Side-chain preferences of a minibinder directed against RadC

The target was the protein annotated as DNA repair protein RadC, from Enterobacteriaceae. Its site comprised a helix near the N-terminus, the loop leading into it, a second helix and several neighbouring loops.

The target sequence, which may represent one domain of the protein, was: MKQQLPLFAIALPASAQQTIREAITLLENQLREPGTPFTSSQSVRDWLRLQFATLEREVFIVIFLDNQHQLLAYEILFQGTINSITVHPREVVKAGLKHNAAAAVLAHNHPSGYAEPSTADRQITECLKQTLALVEIRLLDHLIIGGMDIVSLAERGWL

The starting design, a 65-residue minibinder that met the site with two helices, was: SRARARRLMRRLQFLVRRLLRLAVRYKANSRSEHHHEYEAENARLYRKAERVAAQIKRVLKKLAQ

The predicted pose of the binder on its target:
Amino acid sequence: MKQQLPLFAIALPASAQQTIREAITLLENQLREPGTPFTSSQSVRDWLRLQFATLEREVFIVIFLDNQHQLLAYEILFQGTINSITVHPREVVKAGLKHNAAAAVLAHNHPSGYAEPSTADRQITECLKQTLALVEIRLLDHLIIGGMDIVSLAERGWL
Amino acid sequence: SRARARRLMRRLQFLVRRLLRLAVRYKANSRSEHHHEYEAENARLYRKAERVAAQIKRVLKKLAQ
């Protein structure tokens, strides 16, 4: 059973919201197909934008991939408030093993619209990279969504 | 048919990005301390979002065939 992220609940017409849910499903199905690695395609960035760009709260997910970097599953790690963000590495490891993942990508949004990574973002990335490596799951990237902008920690050389 | 599906997917992605830009601008206008000054623009953005959503729906129907 897949978790669903909150969508544009309040800013757009209901017909647009339904259409966006259908587009998310179709892009997601494409990402599960062989031949398109998850980490290198514009479809991934559009899929993330659809889910995150207008959220009012911080939402942090892990995306699990197989050995060919095809999408297996994704899970919400937390939904934050201004005052608290907690990620539990034990739960991330349990989820990765449950899905038989070979690799993972982290993603979360900044509701401000500013995608620059914080010190906390870099710290949790390093922690999860080390934790997942112990169970042979490679952390490939952390993608931060601020509005339409996406910053990749891997492209910054921080992974 | 494979080439057709690729063209429709490219069309879908273009339209999705267009819709998202409208939504992000709508949100930014609504969060402004001067938000009342943006009511006419937001009405236009909302109507444009309806039109783009209709275009997306048509592309989605073609992809399902």
């Amino acid at each position: 059973m897949k978790q669903q992220l909150p969508l544009f609940a309040i800013a757009l017409p209901a017909s647009a919201q339904q259409t966006i849910r259908e587009a998310i499903t179709l892009l997601e199905n494409q990402l599960r197909e062989p031949g398109t690695p998850f980490t290198s395609s514009q479809s991934v960035r559009d899929w993330l934008r659809l889910q995150f760009a207008t959220l009012e709260r911080e939402v942090f997910i892990v995306i699990f991939l197989d050995n060919q970097h095809q999408l297996l599953a994704y899970e919400i790690l937390f939904q934050g408030t201004i005052n608290s963000i907690t990620v539990h590495p034990r739960e991330v490891v349990k989820a990765g093993l449950k899905h038989n993942a070979a690799a993972a990508v982290l993603a979360h949004n900044h509701p401000s619209g500013y995608a620059e990574p914080s010190t906390a973002d870099r710290q949790i990335t390093e922690c999860l990279k080390q934790t997942l490596a112990l169970v042979e799951i490679r952390l490939l990237d952390h993608l931060i969504i601020g509005g339409m902008d996406i910053v990749s920690l891997a492209e910054r050389g921080w992974l | 048919s494979r080439a057709r599906a690729r063209r429709l997917m490219r069309r879908l992605q273009f339209l999705v990005r267009r819709l998202l830009r409208l939504a992000v601008r709508y949100k930014a206008n609504s969060r402004s301390e001067h938000h009342h000054e943006y009511e006419a623009e937001n009405a236009r953005l909302y109507r444009k979002a309806e039109r783009v959503a209709a275009q997306i729906k048509r592309v989605l129907k073609k992809l399902a065939q």

All structures and outcomes described here were predicted computationally, and none was verified by experiment. Each design was made from, and compared with, the best one up to that point, called the reference. Mutations always refer to the binder.

The first design combined L20E with L60R and ranked far worse than the starting reference. Binder L20, in helix 1, had rested against target R49, L50 and M148, and binder L60, in helix 2, against target E22. The variant could not be placed reliably on the target. Burying a carboxylate among largely nonpolar atoms was a plausible cause, although the arginine may also have contributed.

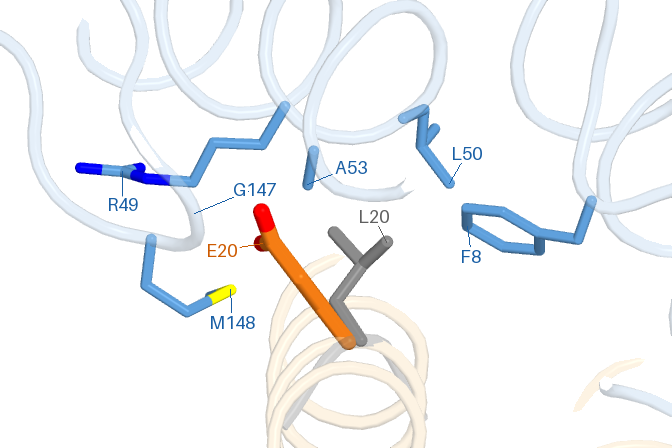
L20E overlaid on the reference pose, with the old side chain in gray, the new in orange, and target residues including R49, L50 and M148 in blue. Each close-up shows one of several predicted models, with close polar atoms joined by dashes; the description keeps to bonds found in a majority of the models.

Q13Y with A49Y also came out far behind in the prediction. Binder Q13, in helix 1, had formed hydrogen bonds with target S43 and D46, while binder A49, in helix 2, had only grazed target L12 and P13. No dependable binding mode emerged, so lost polar contacts and crowding by the new rings remained conjectures.

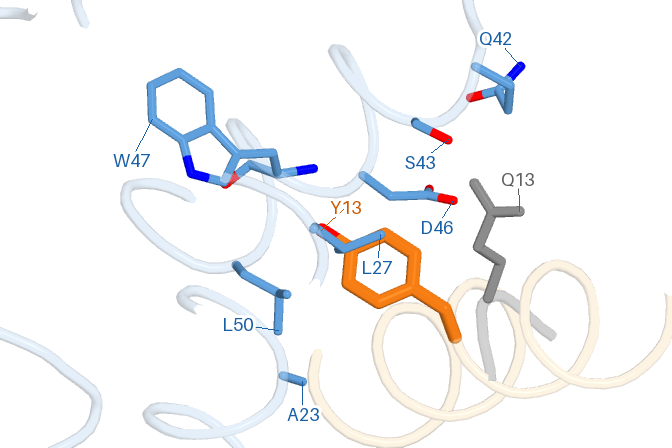
Q13Y overlaid on the reference pose, near target L27, S43 and D46.

A design carrying Y46E and L60Y, both in helix 2, ranked worse. It removed a ring that had lain against target L12 and P13 and introduced another beside target E22. The resulting pose was uncertain, but glutamate would be a poor cover for a nonpolar loop, and tyrosine may have been too bulky at binder position 60.

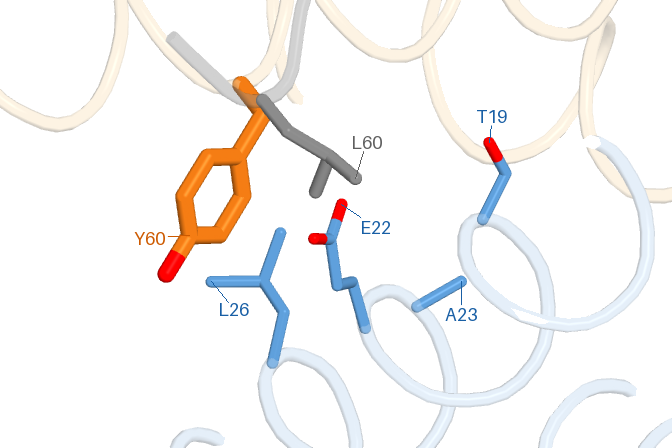
L60Y beside target T19, E22, A23 and L26.

The pair V16L and L20K was predicted to be severely damaging. These neighbours on helix 1 had both contacted target L50, with binder L20 also reaching target R49 and M148. The new contacts could not be established. Designs with either charge at binder position 20 had now fared badly, suggesting a need for a nonpolar residue, though neither charge was tested alone.

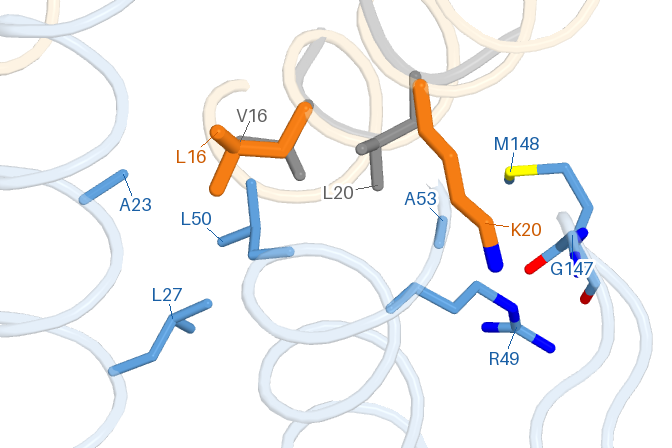
V16L and L20K overlaid on the reference pose, near target L27, R49, L50 and M148.

With R17W and L63D, the binder came out behind. Binder R17, in helix 1, had formed a salt bridge with target D46, and binder L63, near the end of helix 2, had touched target L26. Tryptophan cannot supply the charge, and aspartate is a poor partner for leucine, but without a reliable pose neither explanation could be confirmed.

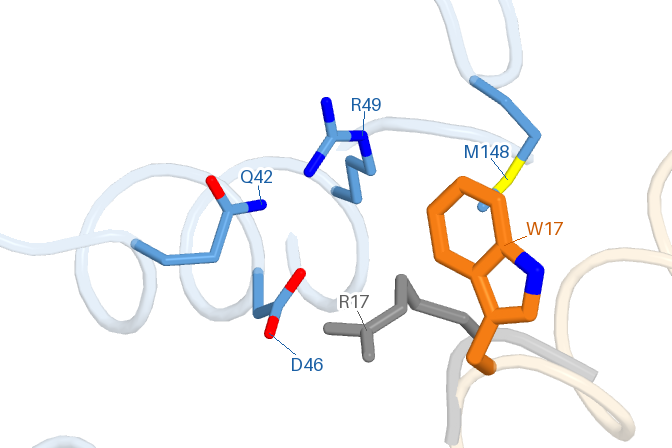
R17W among target Q42, D46, R49 and M148.

The single mutation A53F ranked worse. The methyl group of binder A53 had sat against target A16, where helix 2 approached the target closely. The variant had no well-defined position on the target, perhaps because a rigid aromatic ring did not fit between the helices.

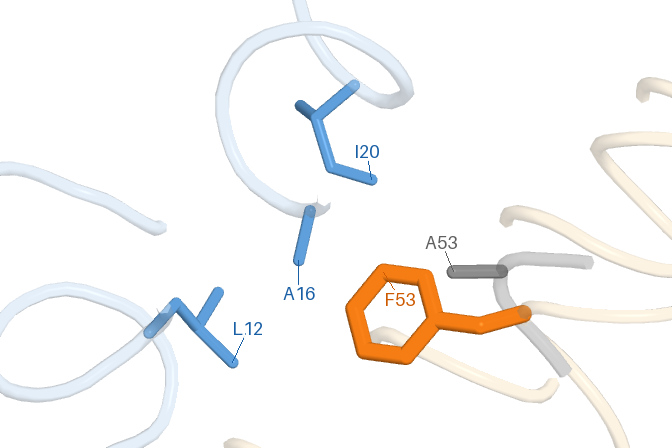
A53F beside target L12, A16 and I20.

Q13R together with A23M ranked far better and became the reference. Binder A23, in helix 1, had contacted only target L12, whereas methionine also reached target I10 and T54. The arginine gave up the glutamine's hydrogen bonds and merely brushed target Q30, S43 and D46. Elsewhere, binder Y46 gained a hydrogen bond to the backbone of target A11, and binder Y26 lost its contact with that residue. Better filling of space by the flexible methionine seemed the likelier source of the gain, but the mutations were not separated.

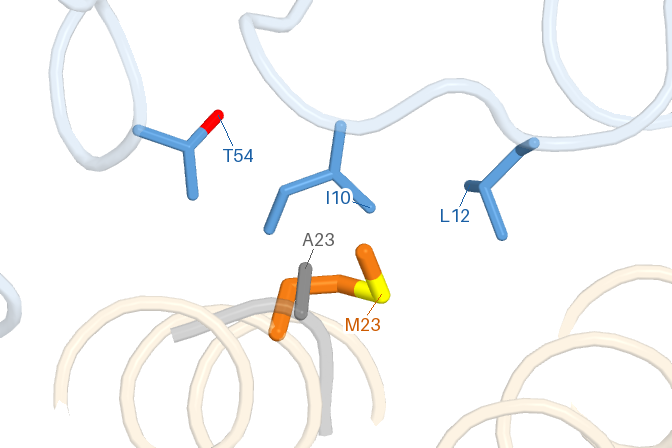
A23M among target I10, L12 and T54.

Introducing M9S and L60S left the design far behind the new reference. Binder M9, in helix 1, had covered target L26 and Q30, and its replacement offered only a hydrogen bond to Q30. At binder position 60, packing against target E22 and A23 gave way to a glancing contact with target L26. Binder L12 gained contact with target L26, while binder V24 lost target M148. The small, polar serines probably left too much of the target helix uncovered.

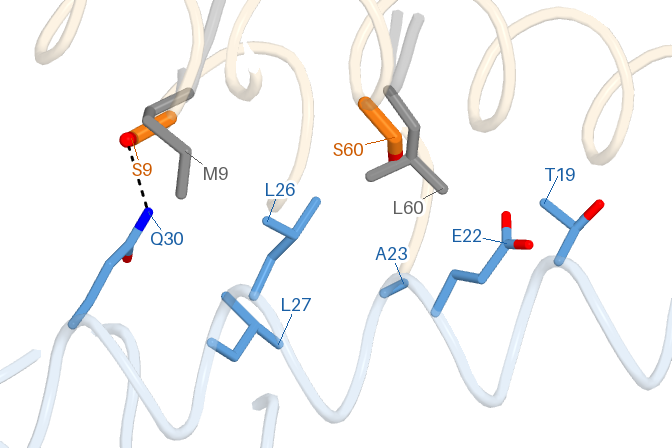
M9S and L60S along target E22, A23, L26 and Q30.

On its own, R21M was predicted to be damaging. Both arginine and methionine at this helix 1 position lay against target M148, so the contacts did not explain the difference.

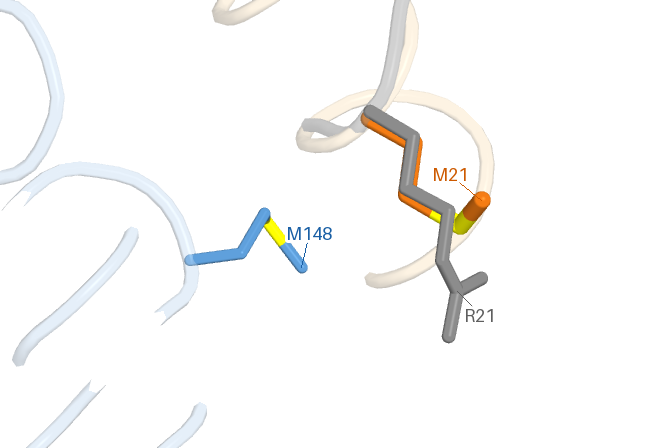
R21M next to target M148.

The design with Y26W and A49N ranked worse. In helix 1, tryptophan extended the tyrosine's contact with target I10 to F8 and A11. The asparagine pressed against target L12 and formed a hydrogen bond to the backbone of target A11. Binder R13 and K27 gained hydrogen bonds to target S43 and T54, respectively, but binder Y46 and K27 lost theirs to the backbone of target A11 and P111. The added contacts may have displaced more useful ones.

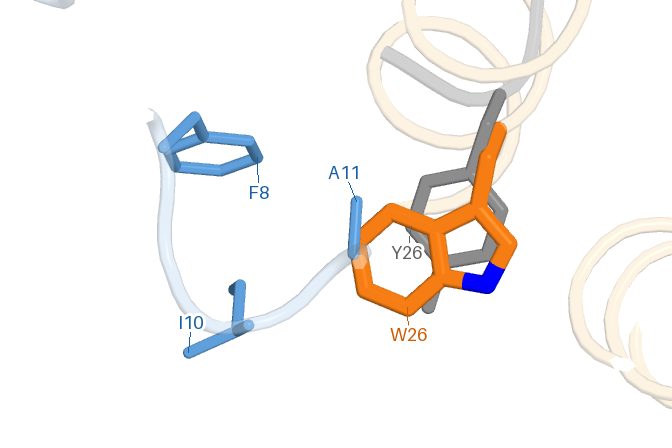
Y26W beside target F8, I10 and A11.

V24K combined with R31Y came out far behind. Binder V24, in helix 1, had nestled against target G147 and M148, whereas binder R31 had made only marginal contact with target E56, P111 and S112. The complex was too uncertain to interpret directly, although a long, charged lysine seemed ill suited to the valine's close nonpolar contact.

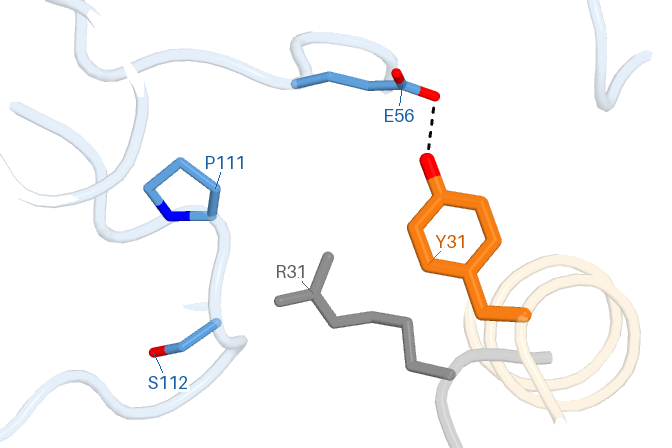
R31Y near target E56, P111 and S112.

L63F was predicted to be tolerated, ranking about level with the reference, which was retained. Phenylalanine lay against target L26, which the leucine had scarcely reached, and binder L12 also came into contact with it. Extra packing at this end of the interface apparently added little.

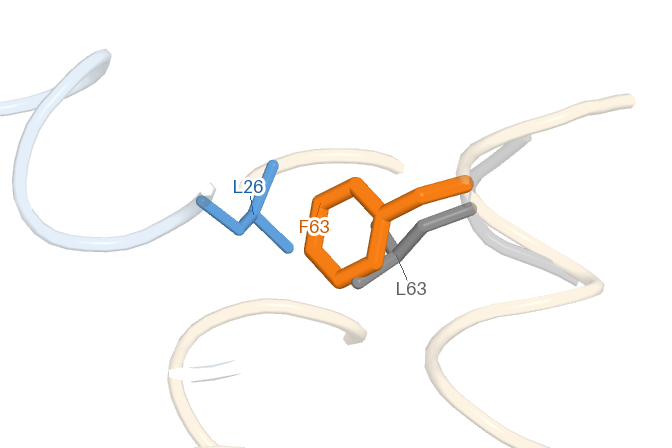
L63F next to target L26.

Pairing M23I with K57D gave a design that ranked worse. Isoleucine kept the contacts with target I10 and T54 but lost target L12. In helix 2, binder K57 had skimmed target T19, and the aspartate brought a negative charge close to target E22. Binder K27 also lost its hydrogen bond to target P111, against which binder R31 now rested. Shorter reach, charge repulsion or both could have been responsible.

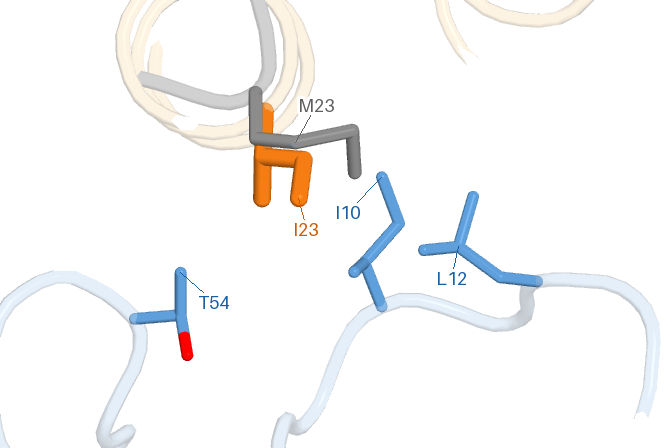
M23I among target I10, L12 and T54.

R17K and A53M together were predicted to be strongly damaging. Lysine preserved the salt bridge with target D46, and methionine extended the contact with target A16 to T19 and I20, so the local changes gave no clear reason. Further away, binder Y46 and E50 lost target P13, and binder K27 lost its bond to target P111. This suggested an unfavorable shift, despite new contacts from binder R13 and Y46 to target Q30 and F8.

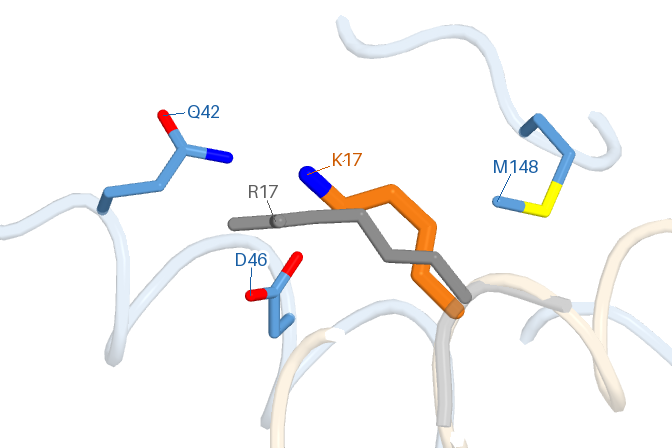
R17K near target Q42, D46 and M148.

The combination of R13Y and V24Y ranked far worse. Binder Y13 replaced the arginine's light contacts with packing against target L27 and S43 and a hydrogen bond to target Q30. Binder Y24 added target A53 to the valine's partners, G147 and M148. However, binder K27 lost both its contact with target T54 and its hydrogen bond to target P111, so the rings may have been accommodated at its expense.

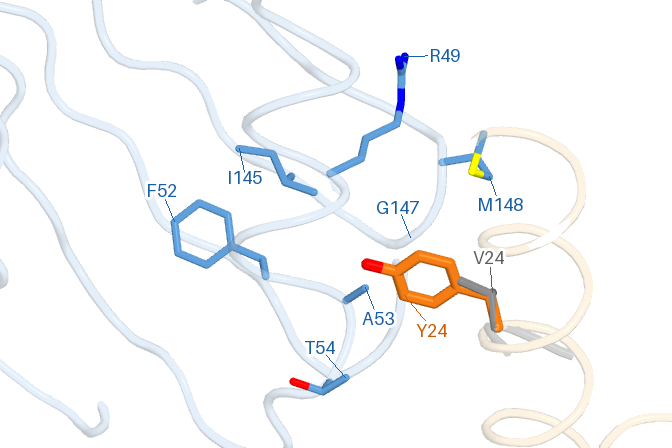
V24Y among target A53, T54, G147 and M148.

L20V came out far ahead in the prediction and was carried forward. Valine contacted the same target residues as leucine, namely R49, L50 and M148. Around it, binder R13 settled against target Q42 and D46, while binder R17 gained target M148 and no longer lay close to the like charge of target R49. Binder V24 lost target M148. The shorter side chain, still nonpolar, probably allowed helix 1 to seat more comfortably.

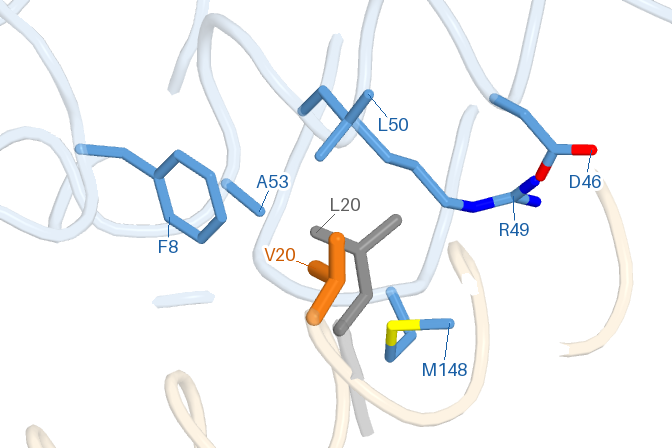
L20V among target D46, R49, L50 and M148.

A design with R21L and L63K ranked about the same as this reference and was not adopted. The new side chains kept the respective contacts with target M148 and L26, although binder R17 lost target M148. The hydrocarbon portion of lysine presumably stood in for leucine at binder position 63.

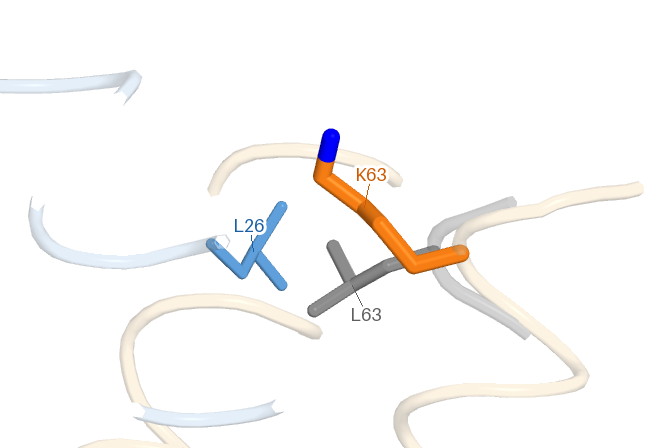
L63K next to target L26.

A53I with L60I was predicted to be advantageous, and the design became the reference. Binder I53 reached target L12 and T19 in addition to A16, while binder I60 retained the leucine's contacts with target E22, A23 and L26. Binder M9 and R13 gained target L27, and binder L12 gained target L26. Contacts from binder R13, R17 and Y46 to target Q42, M148 and P13, respectively, were lost. Compact, branched side chains may have fitted the gap between the helices better, but neither mutation could be credited alone.

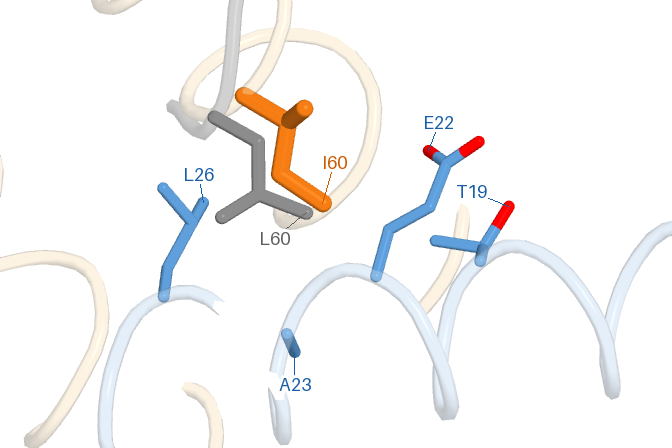
L60I beside target T19, E22, A23 and L26.

This design was the best overall. It carried Q13R, L20V, A23M, A53I and L60I, ranked far better than the start and had a confidently predicted interface.

Its sequence was: SRARARRLMRRLRFLVRRLVRLMVRYKANSRSEHHHEYEAENARLYRKAERVIAQIKRVIKKLAQ

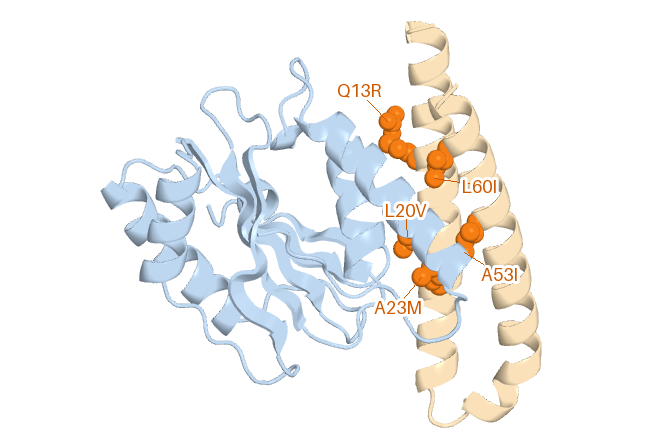
The final complex, with the target in pale blue, the binder in pale orange and side chains that differ from the start as orange spheres.

Taken together, the predictions favored a nonpolar binding face with closely matched side-chain sizes. On helix 1, the clearest preference was for a small hydrophobic residue, valine, at position 20 against target R49, L50 and M148. The favored design also had a long, flexible methionine at 23, finally lying against target F8 and T54, with binder M9, V16, L19 and V24 continuing the face. On helix 2, it had isoleucines at 53 and 60 against the target's N-terminal helix and tyrosine at 46 over the preceding loop. Binder position 63 was more permissive, accepting phenylalanine or lysine.

Around this face, the predictions favored long, basic side chains. Binder R13 formed hydrogen bonds with target Q30 and S43, binder R17 and R31 paired with target D46 and E56, and binder K27 bonded to the backbone of target L55 and P111. Although the evidence came mostly from paired mutations, the predictions argued against charge at binder positions 20 and 24, serine at 9 and 60, an acid near target E22, and phenylalanine at 53. They also disfavored larger side chains whose added contacts came with the loss of the bond between binder K27 and target P111.